# A nanobody against a TIGR04076 family protein

Target, a TIGR04076 family protein or one domain of it: MTETPDGDMDIYDLRVTVDRIEGRSVCGMAVGDHFELTDSAHLKLPDGQHFCVYALASVLPFLAAKQRDLAAGDWLAQDSHFACPDPEERLVMKVERTCRRRMNSADLT

Starting nanobody: QVQLQESGGGLVQPGGSLRLSCAASGTPFIFLLLGWYRQAPGKERELVASINHLGKAAYAESVEGRFTISRDNVKNTLYLQMNSLKPEDTAMYYCRDITYDSWGQGTQVTVSS

In silico complex, binder last:
Amino acid sequence: MTETPDGDMDIYDLRVTVDRIEGRSVCGMAVGDHFELTDSAHLKLPDGQHFCVYALASVLPFLAAKQRDLAAGDWLAQDSHFACPDPEERLVMKVERTCRRRMNSADLT
Amino acid sequence: QVQLQESGGGLVQPGGSLRLSCAASGTPFIFLLLGWYRQAPGKERELVASINHLGKAAYAESVEGRFTISRDNVKNTLYLQMNSLKPEDTAMYYCRDITYDSWGQGTQVTVSS
């Protein structure tokens, strides 16, 4: 199973959740706050909730890669945690794969 | 499954200096939020300093200006330079990977005449 014919591929949905805050949150975040990345590119928040843009920026560069199939030894294929840039806040997020979806590469361009 | 090993502790006179090292293995070191903690006898473990993946540091008020946290992303090593040491700095010092919540075993620092 080494090729995807016709540009078909599996893409994971992701959930990014605030796992821990050990200092003072300056962006009004709480443990359990989250967003989802679904359907390859749709960022979704629970109604009436916010997610700190600086916390989002910490994980954003890795999301596209984590949506794809990865070798088992890739650190992104395993538990993925990322800290917010503020070293005093010590806010840590986890990024989890949720649903696996079949999509076509032509529909992603 | 980050493995952390501290070294560099010891006995030093007041006003002296020590440099602690923490060797890390197992996870991509360059993306971690890292910290040094300490625990004196009879007290709770406290944060001494933290450093993010970009090298920005934060310090406890009690050590600011005297201690410097740094990281070497080539050697996967975290450091704590401790200057102007006081008897109140006597504690077991722990390296921590804050991102994945892993701890080293600790290295003792004792400041006394």

The site spans the target's helical residues Phe62 and Trp75, strand residues including Arg20 and His81 to Ala83, and loop residues including Glu22, Pro85, Pro87 and Arg90. Numbering is sequential along each chain and follows no antibody scheme.

All structures are predicted, and binding verdicts come from scoring their interfaces, not from measurement. Each step mutates the reference, the best nanobody so far, which stays unless a step replaces it.

## CDR3 and the target's strands

Step 1. Arg96 in CDR3 forms a salt bridge with target Glu22 and lies near the like-charged target Arg20. What does Arg96Pro do?

Prediction: Computed affinity falls sharply, and no reliable complex emerges. Losing the charge pair may be responsible, and proline could also distort the loop's base.

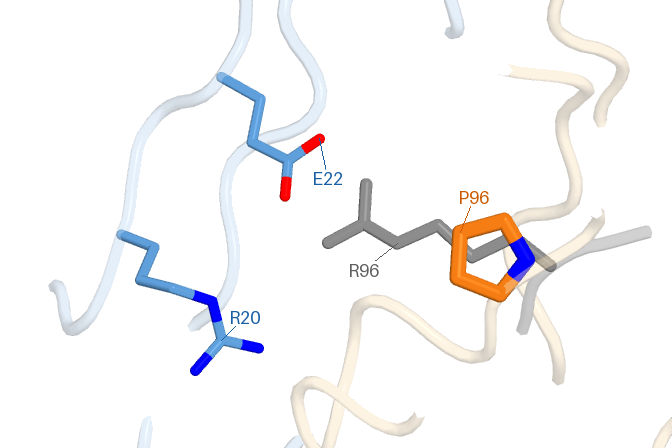
Arg96Pro beside target Arg20 and Glu22, with the old side chain gray, the new one orange and target residues blue. Here and below, any dashes link polar atoms that lie close in one sampled model; a bond that most other predictions lack is treated as absent in the text.

Step 2. In CDR3, Tyr100 rests against target Ser80 and His81, hydrogen-bonding to the latter's backbone, while Asp101 grazes target Arg20. How do Tyr100Phe and Asp101Asn fare together?

Prediction: The pair is inferior by the score. Phe100 keeps only the His81 packing, and Asn101 remains peripheral. Either mutation could be responsible.

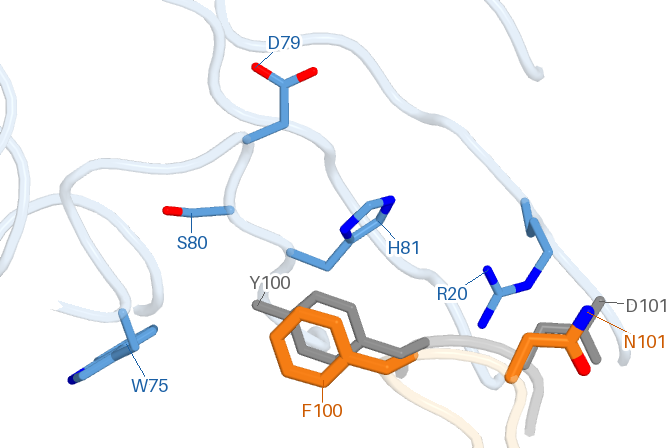
Tyr100Phe and Asp101Asn with target Arg20, Ser80 and His81.

Step 3. What if Arg96Leu replaces the partner of target Glu22, and Asp101Tyr the residue skimming target Arg20?

Prediction: Binding is far less likely, by the model, which cannot place the nanobody confidently. Both replacements of Arg96 remove its salt bridge, suggesting that it matters, though Tyr101 may contribute here.

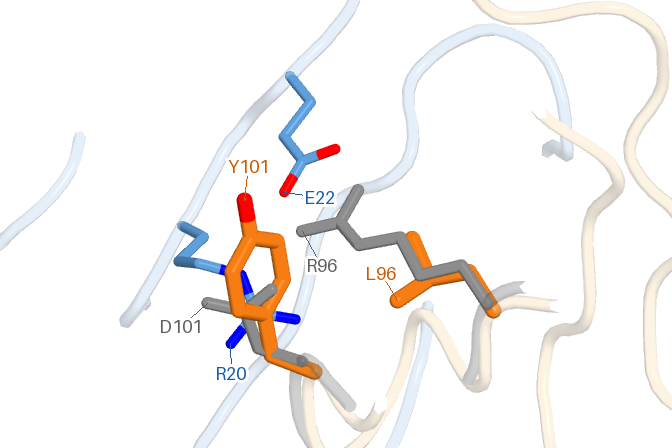
Arg96Leu and Asp101Tyr near target Arg20 and Glu22.

## CDR1 and CDR2

Step 4. Phe31 in CDR1 lies against target Phe62 and Trp75, and Ala57 in CDR2 hardly reaches target Pro87. What follows from Phe31Met with Ala57Ser?

Prediction: Modelled affinity is essentially unchanged. Met31 keeps Phe62 but loses Trp75, and Ser57 stays marginal. An aromatic ring seems dispensable at position 31.

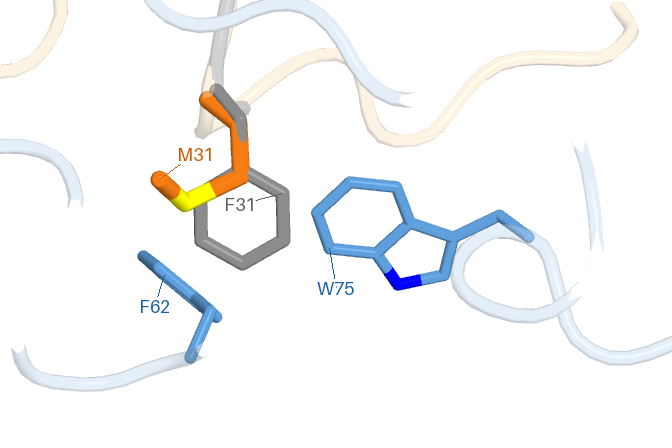
Phe31Met beside target Phe62 and Trp75.

Step 5. Ser50 in CDR2 hydrogen-bonds to the backbone of target Pro87. What is the effect of Ser50Asp?

Prediction: Predicted affinity rises, and this becomes the reference. Asp50 trades the hydrogen bond for packing against Pro87 and a salt bridge to target Arg90. An acid plausibly suits this spot beside a positive charge.

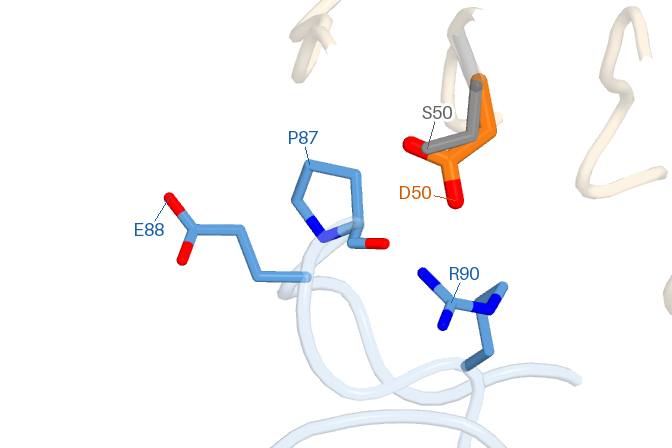
Ser50Asp with target Pro87, Glu88 and Arg90.

## Around target Pro85, Arg20 and His81

Step 6. Asn52 in CDR2 hydrogen-bonds to target Pro85's backbone. Ile98 in CDR3 bonds through its own backbone to target Arg20 and leans on target Arg90. How do Asn52Tyr and Ile98Val perform?

Prediction: Predicted affinity decreases steeply. Tyr52 lies across target Ala83, Cys84 and Pro85 without the hydrogen bond, while Val98 keeps isoleucine's contacts. The binder's framework Leu47 leaves Arg90, and its Asp101 nears target Glu22, another acid. Tyrosine's bulk may shift the fit, but neither mutation is isolated.

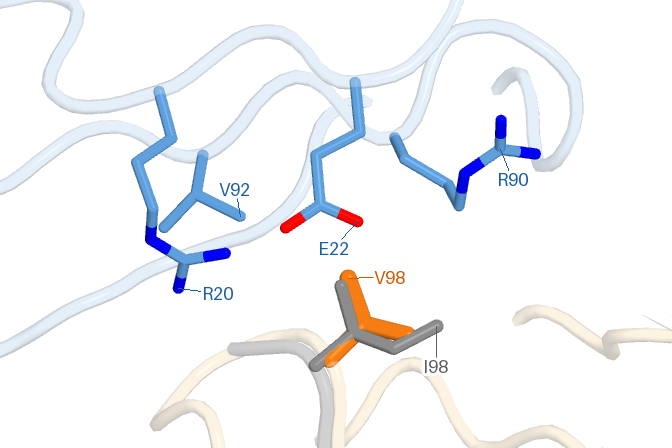
Ile98Val among target Arg20, Glu22, Arg90 and Val92.

Step 7. Ile98 contacts target Arg20 and Arg90, and Tyr100 contacts target His81. What happens with Ile98Asp and Tyr100Ile?

Prediction: The variant is far inferior by the score, with no dependable docking. Nearby arginines evidently do not guarantee that an acid helps, although the two mutations cannot be separated.

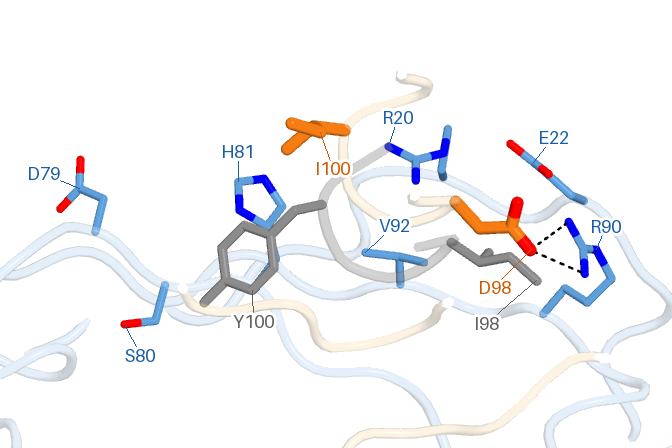
Ile98Asp and Tyr100Ile near target Arg20, His81 and Arg90.

Step 8. What does Ile98Phe alone do at that same contact with target Arg20 and Arg90?

Prediction: Computed affinity falls a long way. Phe98 retains both contacts, while the binder's His53 reaches target Pro85 and its Asp101 presses against Arg20, close to target Glu22. The larger ring may force an awkward fit, but the contacts alone hardly explain so large a loss.

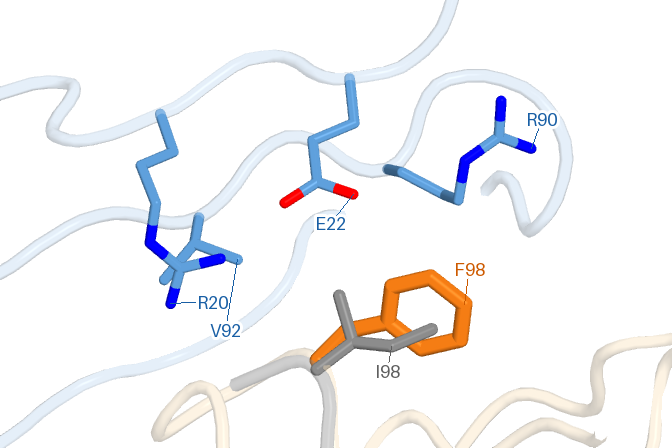
Ile98Phe among target Arg20, Glu22, Arg90 and Val92.

Step 9. Tyr100 packs against target His81 and hydrogen-bonds to its backbone. How does Tyr100Phe fare by itself?

Prediction: It is less likely to bind, by the model. Phe100 touches target Asp79 and His81 but loses the hydrogen bond. A large ring without its hydroxyl may suit this polar patch poorly.

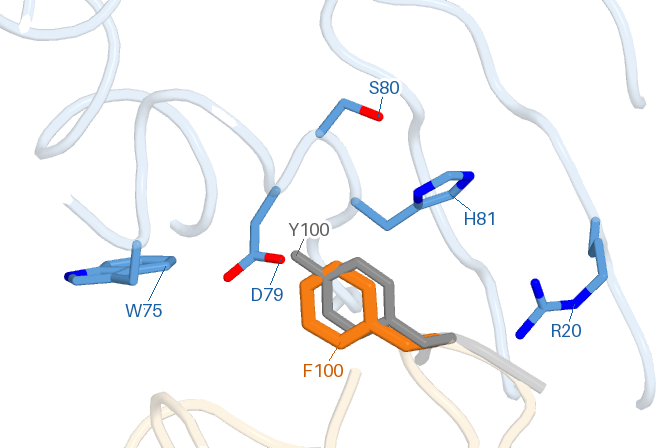
Tyr100Phe beside target Asp79, Ser80 and His81.

## Across the three binding loops

Step 10. Leu33 in CDR1 nestles against target Ala83, Pro87 and Arg90, and Asn52 bonds to target Pro85. What comes of Leu33Ile with Asn52His?

Prediction: Predicted affinity drops heavily, and the binding geometry becomes uncertain. Another ring at position 52 may crowd the target's loop, or isoleucine's branching may spoil the packing at 33.

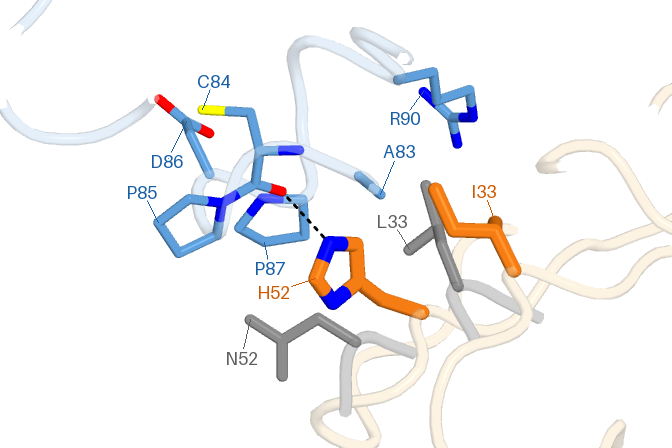
Leu33Ile and Asn52His near target Ala83, Pro85, Pro87 and Arg90.

Step 11. Asp50 meets target Pro87 and pairs with target Arg90, while Tyr100 bonds to target His81. What do Asp50Ile and Tyr100Asn do?

Prediction: The variant is about level with the reference by the score. Ile50 packs against Pro87 and Arg90, Asn100 only brushes target Arg20 and His81, and the binder's Ala58 loses Pro87. Neither the salt bridge nor tyrosine's hydrogen bond appears essential, though opposing effects could cancel.

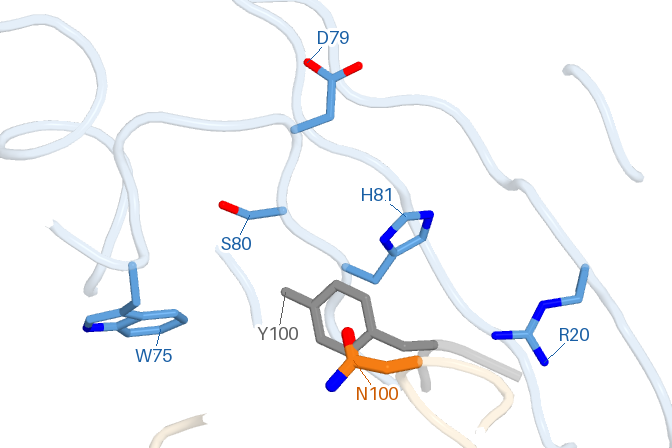
Tyr100Asn near target Arg20, Asp79 and His81.

Step 12. Phe31 sits against target Phe62 and Trp75, and Asp101 just reaches target Arg20. What results from Phe31His with Asp101Trp?

Prediction: The model finds binding much less likely and offers no trustworthy arrangement. Histidine may be too polar for the aromatic patch, or tryptophan too bulky at 101.

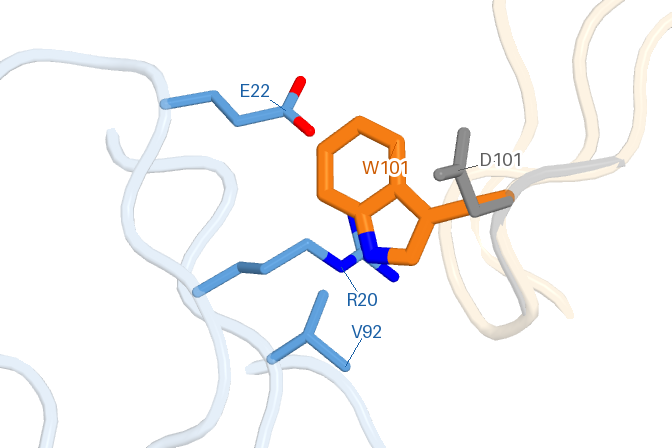
Asp101Trp, with the variant laid onto the earlier design's pose, near target Arg20, Glu22 and Val92.

Step 13. Asn52 and Tyr100 hydrogen-bond to the backbones of target Pro85 and His81, respectively. How do Asn52Ser and Tyr100Asn fare?

Prediction: Predicted affinity increases, and both mutations enter the reference. Ser52 keeps the hydrogen bond and adds packing against Pro85, as do the binder's His53 and Leu54. Asn100 only skims the target. Smaller serine may let CDR2 settle closer, though the credit belongs to the pair.

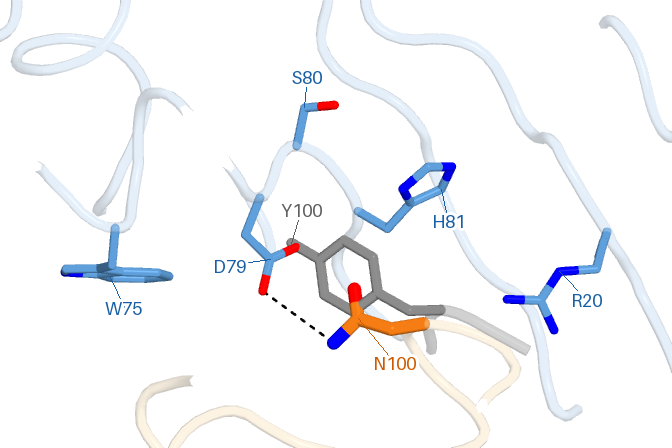
Tyr100Asn beside target Arg20, Asp79 and His81.

## The target's prolines, aromatic patch and arginines

Step 14. Lys56 in CDR2 rests on target Pro87. What does Lys56Ala change?

Prediction: Computed affinity holds about steady, so lysine stays. Ala56 still touches Pro87, although the binder's Leu33 no longer does. The long, charged side chain seems to add little.

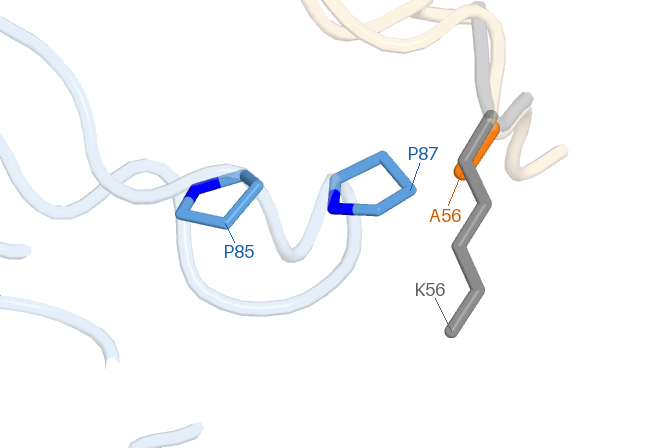
Lys56Ala with target Pro85 and Pro87.

Step 15. Phe31 contacts target Phe62 and Trp75, and Leu54 in CDR2 contacts target Pro85. What is the outcome of Phe31Ile with Leu54Ile?

Prediction: The pair is superior by the score and becomes the reference. Ile31 keeps both aromatic partners and adds target Phe82, while Ile54 stays on Pro85. The binder's Asp50 loses its salt bridge. Better hydrophobic packing may compensate, but neither mutation is tested alone.

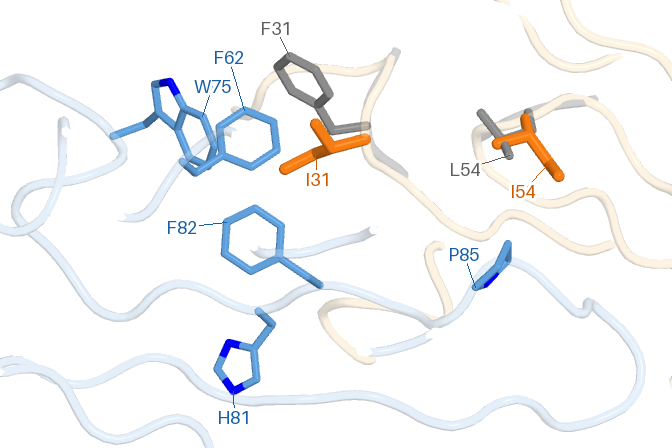
Phe31Ile and Leu54Ile with target Phe62, Trp75, Phe82 and Pro85.

Step 16. Ser52 touches target Pro85 and hydrogen-bonds to its backbone. What does Ser52Ile do?

Prediction: Predicted affinity falls. Ile52 packs against target Pro85 and Pro87 without a hydrogen bond. The binder's His53 and Ile54 lose Pro85 and its Ile31 loses target Phe82, although the Asp50 salt bridge returns. As with tyrosine and histidine, extra bulk here probably disturbs the fit.

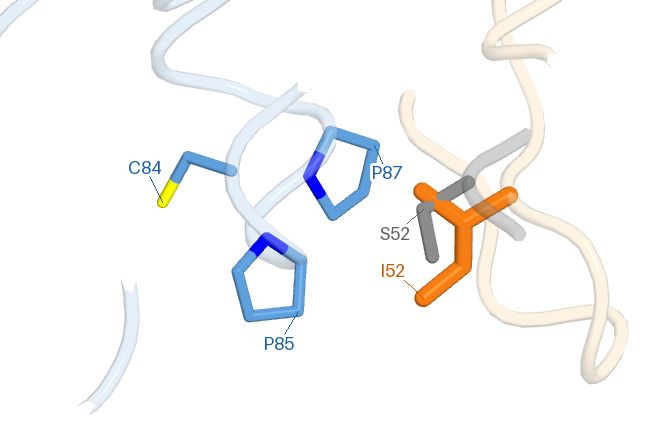
Ser52Ile beside target Cys84, Pro85 and Pro87.

Step 17. Pro28 in CDR1 lies on target Trp75, and Ile98 meets target Arg20 and Arg90. How do Pro28Ile and Ile98Phe perform?

Prediction: By the model, this variant is less likely to bind. Both positions keep their contacts and the Asp50 salt bridge reappears, but the binder's Asp101 again approaches target Glu22. Step 8 makes Phe98 the likelier cause, leaving the effect of Ile28 unresolved.

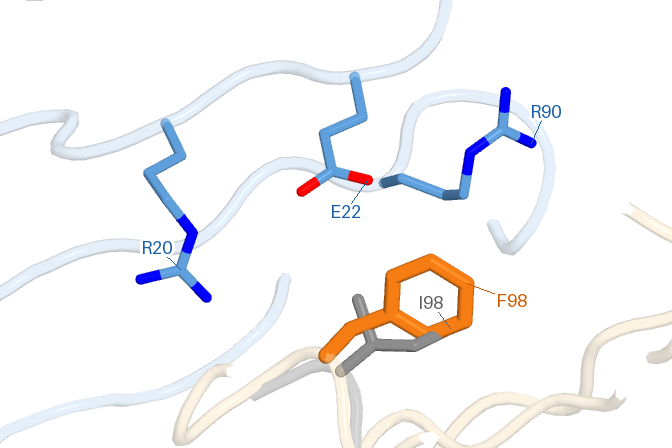
Ile98Phe with target Arg20, Glu22 and Arg90.

## The whole interface

The best design comes from step 15 and carries Phe31Ile, Ser50Asp, Asn52Ser, Leu54Ile and Tyr100Asn. Its predicted affinity is far above the starting nanobody's, and its interface is modelled with confidence.

Final nanobody: QVQLQESGGGLVQPGGSLRLSCAASGTPFIILLLGWYRQAPGKERELVADISHIGKAAYAESVEGRFTISRDNVKNTLYLQMNSLKPEDTAMYYCRDITNDSWGQGTQVTVSS

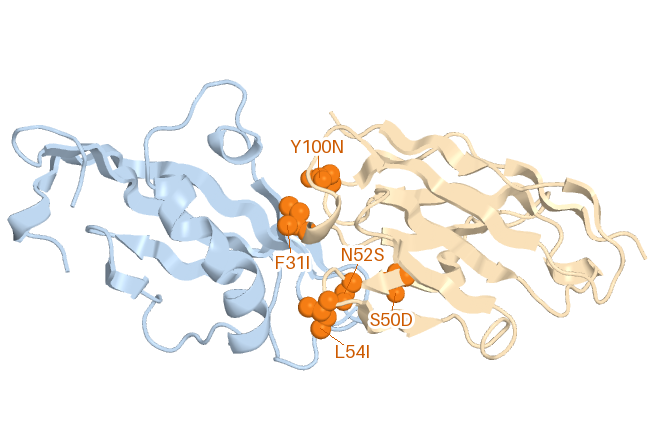
The final complex, with the target pale blue, the binder pale orange and side chains that differ from the start as orange spheres.

The predictions favor hydrophobic side chains in CDR1: isoleucine at 31 against target Phe62, Trp75 and Phe82, and the original leucine at 33. In CDR2 they favor a small hydrogen-bonding residue at 52, with His53 and Ile54 also against target Pro85. Aspartate does better than serine at 50, though its salt bridge is absent from the final model, and position 56 tolerates alanine.

In CDR3, they favor keeping Arg96 opposite target Glu22, and Ile98 and Thr99 with their backbone hydrogen bonds to target Arg20. Position 100 can be small and polar, at least alongside Ser52. They disfavor bulk at 52, phenylalanine at 98 or 100, and fits that bring the binder's Asp101 toward target Glu22. Histidine at 31 and large aromatics at 101 also look risky, although these appear only in paired mutations.